# Redesigning a nanobody against a cupin domain-containing protein

The target was a cupin domain-containing protein from Oscillospiraceae: MTLMCIPVGGDIGVEIHPDTDQCIRVEAGRAIVRMGACKDKLEHCHQLAAGDTVFVPCGTWHNICNVGSSPLKLSSIYVPPHHPRGTIHRTKAEAERAEH

The starting nanobody, numbered sequentially along its chain: QVKLEESGGGLVQAGGSLRLSCAASGSIDSIDLVGWFRQAPGKEREFVADILIKTGNTYYADSVKGRFTIYRDNYKNTVYLQMNSLKPEDTAVYYCNAWSSKKSRRYWGQGTQVTVSS

Predicted complex (target, then binder):
């Protein structure tokens, strides 16, 4: 299980998990999730609020954006876990800071 | 740049109705989501309703569900919030908000005051 906190106006960044399905629950805040088969065509879009869960199949490009007015808190579970346990998925802002 | 201009606020008696308008202009092709937030004195800004531009899907805060309706006129680039059965608790400054996933940017209007008297 991975926990994330995304600042207002932030997102997790477009990504894909080729070997693992992901179940993401909104713990607090409001989001939109975008998903698609291609990195540059995330054609499926859904609004999410606290208590909502979205299933992201392996091999699906996705992003989650904080469209609320408070920090967005997410929890996620990877199924099946074909990769090392404890993988942390950080916010786009945190990932961008790490790269700089 | 995206500019959001709200109108339609005012003073109304409890049980009455108002319609807010949010007209969008500028570089609006990348806007995914338009909605309304409100802020009462001494409180944090809270979500009211939003609409996905591509699909028309809507989402409402529990406190307004069944009383408020958000809808869009794509030809006018305008989003409306129809507010029925207004209560004094609905008194707030109402802000239009737009989100662009492509630009990772949020845009706000200047706000319009809604006052509901008993």
């Amino acid at each position: 299980m991975t926990l994330m906190c995304i600042p207002v106006g932030g997102d997790i960044g477009v990504e894909i998990h080729p070997d693992t399905d992901q179940c993401i629950r909104v713990e607090a805040g409001r989001a939109i999730v975008r998903m698609g088969a291609c990195k540059d065509k995330l054609e499926h879009c859904h609004q999410l609020a606290a208590g909502d869960t979205v299933f992201v199949p392996c091999g699906t490009w996705h992003n989650i954006c904080n469209v609320g007015s408070s920090p967005l808190k997410l929890s996620s579970i990877y199924v099946p876990p074909h990769h090392p346990r404890g993988t942390i998925h950080r916010t786009k802002a945190e990932a961008e800071r790490a790269e700089h | 740049q995206v500019k959001l201009e709200e109108s339609g606020g005012g003073l109304v008696q409890a049980g009455g109705s108002l319609r807010l308008s949010c007209a969008a202009s500028g570089s609006i092709d990348s806007i995914d989501l338009v909605g309304w937030f409100r802020q009462a004195p001494g409180k944090e800004r809270e979500f009211v309703a939003d609409i996905l531009i591509k699909t028309g899907n809507t989402y409402y805060a529990d406190s307004v569900k069944g009383r408020f309706t958000i809808y869009r006129d794509n030809y006018k680039n305008t989003v409306y919030l129809q507010m029925n059965s207004l209560k004094p608790e609905d008194t707030a400054v109402y802000y239009c908000n737009a989100w662009s996933s492509k630009k990772s940017r949020r845009y706000w209007g200047q706000g319009t005051q809604v006052t509901v008297s008993s």

All structures and binding outcomes here were predicted by computer, and none was measured.

Round 1. With L33S and N57W, the modelled interaction got far weaker. In the starting design, L33 in CDR1 rested against the target's V67, and N57 in CDR2 made a backbone hydrogen bond to the target's Q47. The variant could not be placed reliably on the target, leaving it unclear which swap did the harm. The starting design remained the parent.

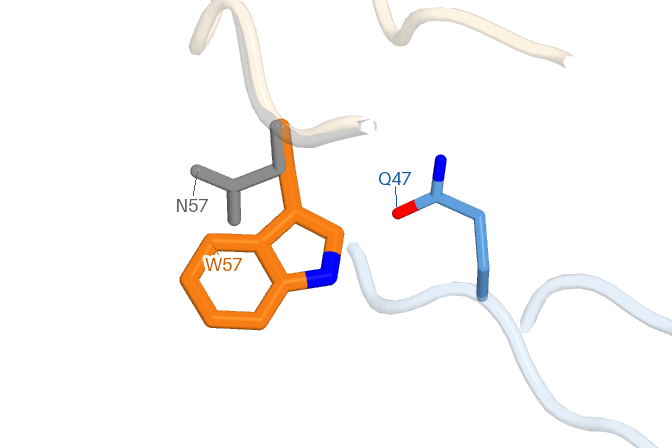
N57W near target Q47, overlaid on the parent's pose, with the old side chain in gray, the new one in orange and target residues in blue. These views use one predicted model apiece and draw its polar contacts as dashes; some don't hold up in repeat predictions, and the text doesn't count them.

Round 2. D50E, in CDR2, was expected to give a much weaker binder and was dropped. D50 had formed a salt bridge with the target's R30 and a hydrogen bond with its Q47. Glutamate keeps the negative charge but is one carbon longer, and with it no dependable binding pose emerged. That suggested the acid's reach mattered here.

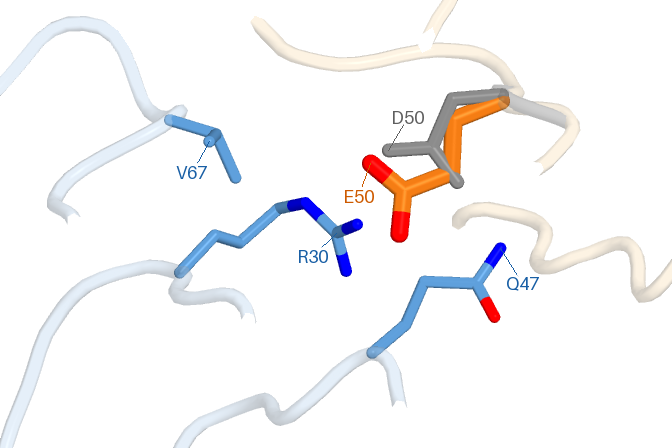
D50E overlaid on the parent's pose, with target R30, Q47 and V67.

Round 3. Pairing L33S with S104E made the modelled interaction far weaker, and the parent stayed. Serine removed the greasy side chain that had met target V67, while glutamate put an acid in CDR3 where S104 had grazed target G9 and D11. Lost packing and charge repulsion were both plausible causes, but the variant had no trustworthy pose and neither swap was tested alone.

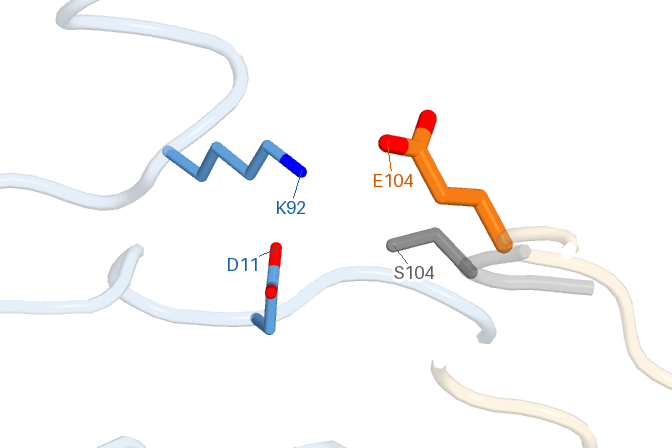
S104E superimposed on the parent's pose, with target D11 and K92.

Round 4. R106L, in CDR3, was expected to make a far stronger binder, and it became the new parent. Arginine had hydrogen-bonded to the backbone of target V67 and G68 and leaned on V67. Leucine gave up those bonds and nestled against target G9 and V67. Elsewhere, the binder's N97 gained a hydrogen bond to the V67 backbone, while its framework residues R45 and W108 picked up packing against target S69 and G68, respectively. A compact hydrophobic side chain probably suited these uncharged loop residues better than a long, charged one.

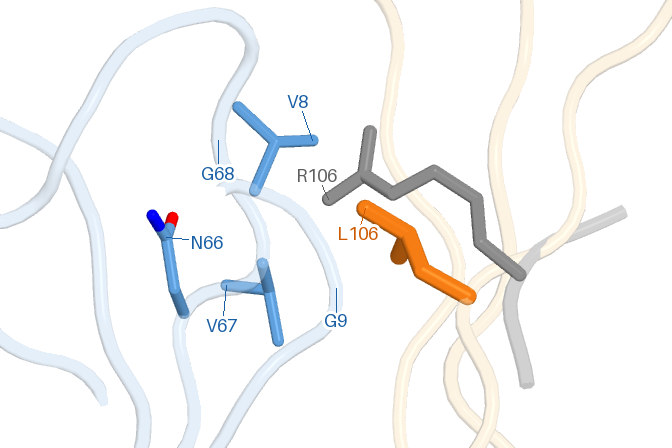
R106L among target V8, G9, N66, V67 and G68.

Round 5. The CDR2 swaps N57V and Y59H weakened the modelled interaction sharply and were discarded. Y59 had lain against target R30, Q47 and A49 and hydrogen-bonded to target D52, while N57 made its backbone bond to Q47. No convincing pose survived. Histidine may have been too short to replace the tyrosine, or the branched valine may have disturbed the local backbone.

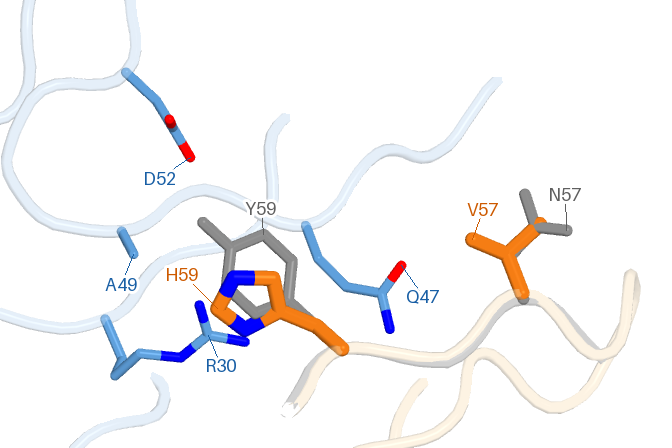
Y59H and N57V overlaid on the parent's pose, with target R30, Q47, A49 and D52.

Round 6. Together, L33Y, D50W, L52Y and N57S were expected to yield a far weaker binder, so none was kept. All four original residues had touched target Q47, with L33 also meeting target I32 and V67, and L52 meeting target C45. The variant found no reliable placement. Three new aromatic side chains could have crowded this patch, and tryptophan could not replace the salt bridge to target R30.

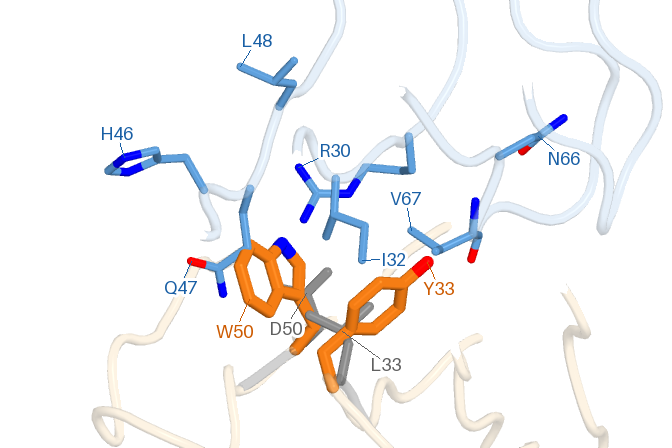
L33Y and D50W placed on the parent's pose, near target R30, I32, Q47 and V67.

Round 7. With D50S alone, the modelled interaction got much weaker, and the parent was retained. Serine is short and neutral, so it could not offer target R30 a countercharge, and the prediction settled on no clear pose. Alongside D50E, this implied that the site needed both the charge and the length of aspartate.

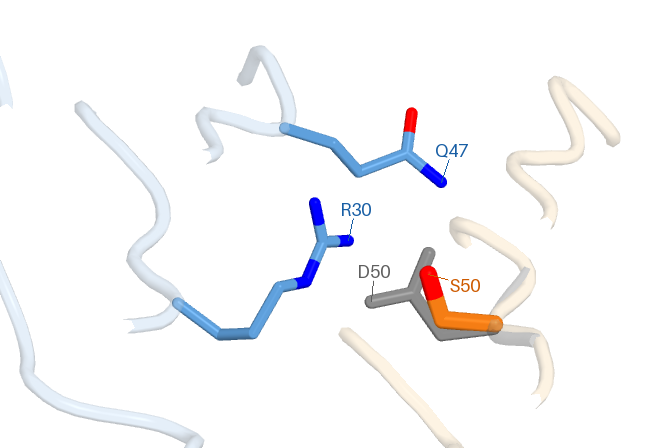
D50S overlaid on the parent's pose, with target R30 and Q47.

Round 8. T58P and S104R strengthened the modelled interaction, and both were carried forward. Where S104 had only brushed the target, R104 formed a salt bridge with its loop residue D11. Position 58 in CDR2 skimmed target Q47 before and after, and the binder's L33 lost contact with target I32. The new charge pair was an appealing explanation, though proline might also have helped by stiffening CDR2.

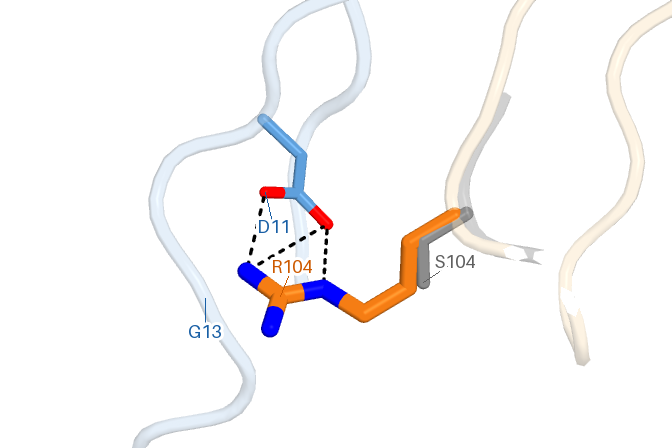
S104R beside target D11 and G13.

Round 9. The variant with N57S, P58S, S100D and R104K was expected to be a weaker binder and was set aside. S57 kept the hydrogen bonds to target Q47, S58 still only grazed it, and K104 preserved the salt bridge to target D11. Position 100 in CDR3 had no lasting contact either way. The binder's W99 lost its packing against target D11 and I32, but L33 and Y59 gained contacts, so the interface offered no clear explanation.

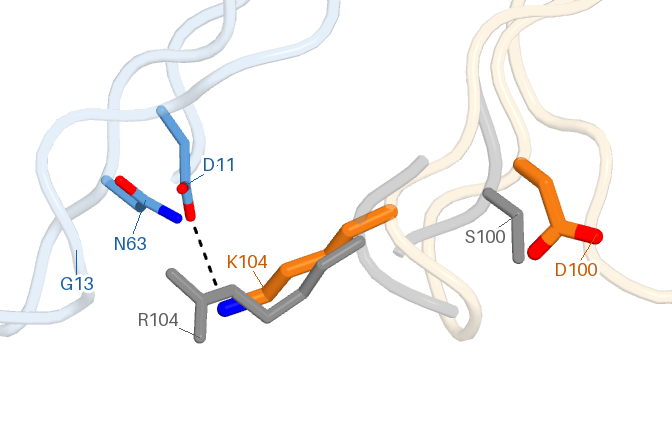
R104K and S100D with target D11, G13 and N63.

Round 10. L33I with S101V left the modelled interaction essentially unchanged, so the parent stood. I33 reached target I32 as well as V67, and V101 in CDR3 rested on target R34, which serine had hardly met. Other small gains came with the loss of the contact between the binder's W99 and target I32. Position 33 seemed to tolerate another aliphatic side chain.

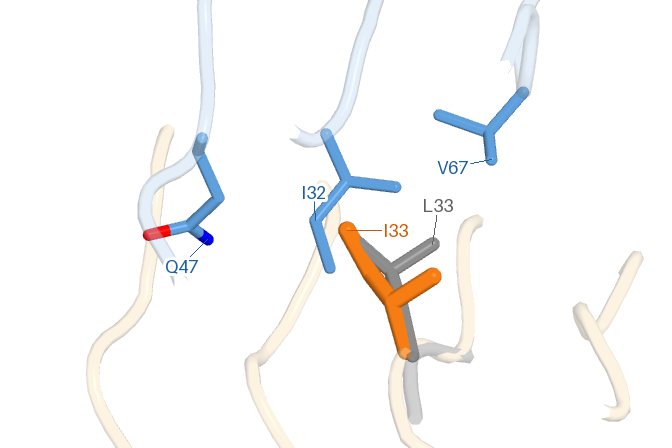
L33I with target I32, Q47 and V67.

Round 11. D32Y, in CDR1, was expected to produce a far weaker binder and went no further. The binder's D32 had made a salt bridge with R34 on a target strand, and the tyrosine variant had no credible pose. Losing the charge was a likely cause, although the ring's bulk could have contributed.

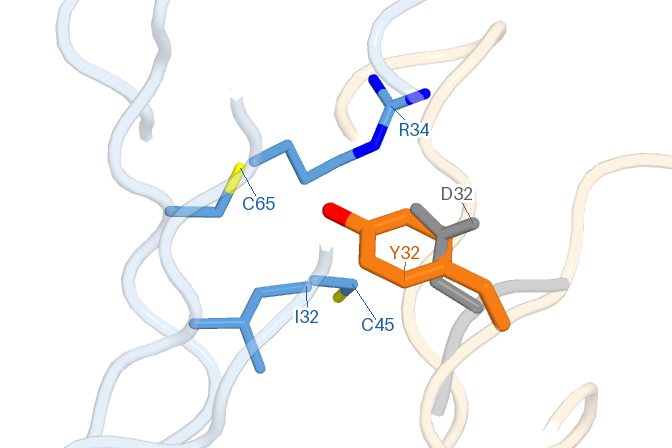
D32Y superimposed on the parent's pose, with target I32, R34, C45 and C65.

Round 12. After Y59R and R104E, the modelled interaction was about as strong as before, and neither swap was adopted. Y59 had lain against target R30 and A49. R59 instead made a salt bridge with target D52 and engaged Q47 through packing and a backbone hydrogen bond, though it sat near the positive R30. E104 replaced the salt bridge to target D11 with neighboring negative charges. Gains and losses may have cancelled, but that bridge was evidently dispensable in this combination.

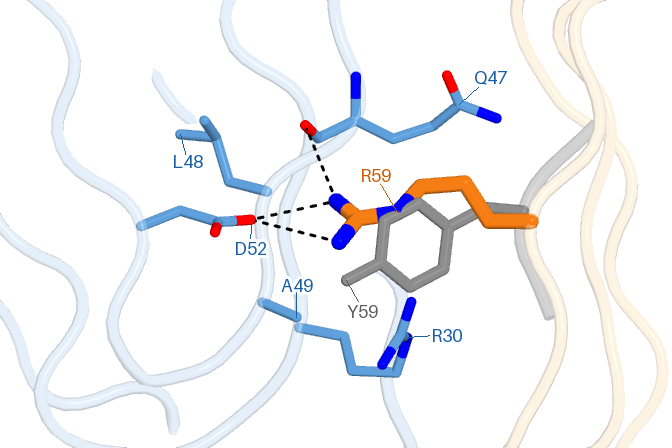
Y59R among target R30, Q47, L48, A49 and D52.

Round 13. L33E made the modelled interaction far weaker and was rejected. Leucine had sat against target V67, and with glutamate the binder could not be positioned with any certainty. This single swap suggested that a charge was poorly tolerated beside the target's hydrophobic V67 and I32.

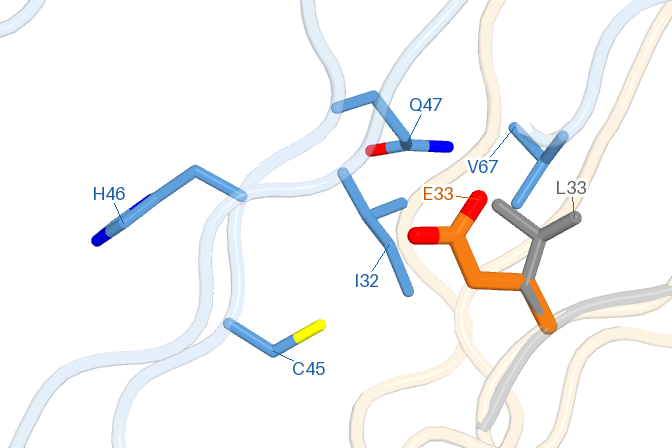
L33E overlaid on the parent's pose, with target I32, C45, H46, Q47 and V67.

Round 14. L52H, W99L, S101W and L106T were expected to give a much weaker binder, leaving the parent in place. W99 in CDR3 had spanned target G9, D11, I32, C65 and V67. L52 had covered target C45 and Q47, L106 had met G9 and V67, and S101 had just reached R34. No reliable pose remained. Shrinking the tryptophan, replacing the leucines with polar residues or adding bulk at 101 could each have been responsible.

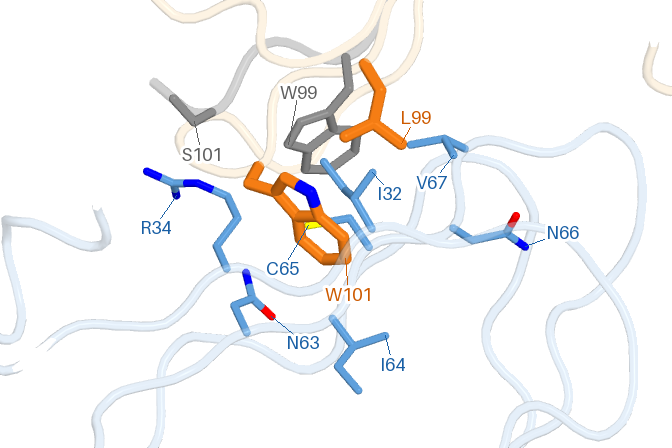
W99L and S101W placed on the parent's pose, near target I32, R34, C65 and V67.

Round 15. With I28L, L33V, Y59T and W99Y, the modelled interaction got stronger, and this variant became the parent. V33 touched target I32 as well as V67. T59 traded packing against target R30 and A49 for a hydrogen bond to R30 and contact with Q47. Y99 let go of target G9 and D11 but still covered I32, C65 and V67, while position 28 in CDR1 made no steady contact before or after. The binder's D32 and S101 also gained packing against target I32 and R34, respectively. Smaller side chains may have allowed a closer fit, but no single swap could be credited.

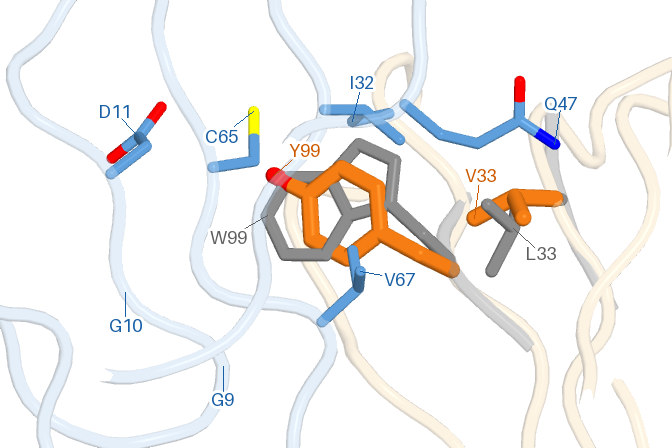
W99Y and L33V with target G9, D11, I32, Q47, C65 and V67.

Round 16. Combining I31L, P58T, Y99F and R104K was expected to make a far weaker binder, and the parent was kept. I31 in CDR1 had no stable target contact, and P58 only skimmed target Q47. Phenylalanine retained the ring that had covered target I32, C65 and V67, and lysine retained the charge that had paired with D11. Even so, no dependable pose emerged, a result the parent's contacts did not explain.

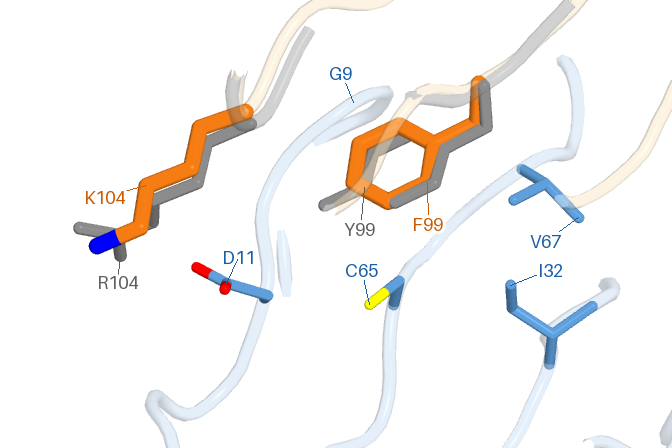
Y99F and R104K overlaid on the parent's pose, with target G9, D11, I32, C65 and V67.

Round 17. Y99N and R104L weakened the modelled interaction greatly and were not kept. Asparagine removed the ring lying over target I32, C65 and V67, and leucine removed the charge facing target D11. The variant's placement was uncertain. Since round 12 had tolerated losing that salt bridge, the ring was the likelier cause, though it was not tested separately.

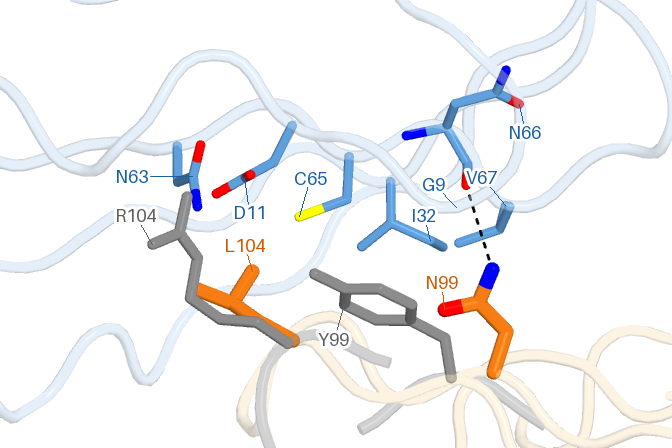
Y99N and R104L near target G9, D11, I32, C65 and V67.

The best design came from round 15 and was expected to be a far stronger binder than the start. It carried I28L, L33V, T58P, Y59T, W99Y, S104R and R106L.

Its sequence: QVKLEESGGGLVQAGGSLRLSCAASGSLDSIDVVGWFRQAPGKEREFVADILIKTGNPTYADSVKGRFTIYRDNYKNTVYLQMNSLKPEDTAVYYCNAYSSKKRRLYWGQGTQVTVSS

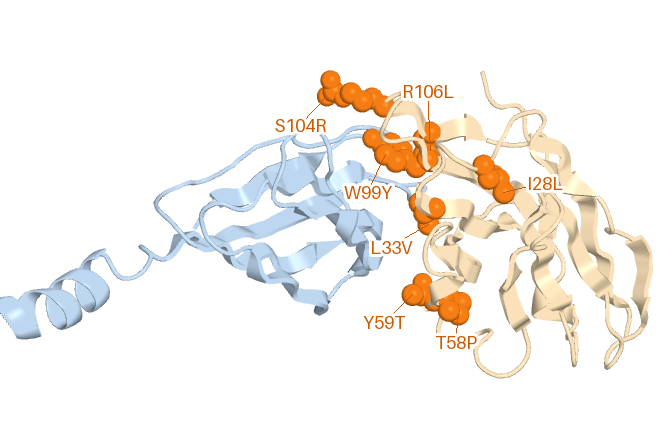
The whole final complex, with the target in pale blue, the binder in pale orange and side chains that differ from the start as orange spheres.

For this target, the predictions favored aspartates at binder positions 32 and 50, paired with target R34 and R30. They also favored hydrophobic cover for target I32, C65 and V67: a modest aliphatic side chain at 33, tyrosine or tryptophan at 99, and leucine at 106, the only improvement traced to a single swap. The binder's L52, N57 and T59 gathered around target Q47, F47 met target R30, and F37, R45, N97 and W108 held the target's V67–S69 loop. Arginine at 104 complemented target D11, although its benefit was never separated from that of proline at 58.

The clearest things to avoid, by these predictions, were changing the length or charge of the binder's D50, replacing its D32 with a neutral aromatic, and putting an acid at 33. Variants with serine or tyrosine at 33, or without a ring at 99, also fared badly, though always alongside other swaps.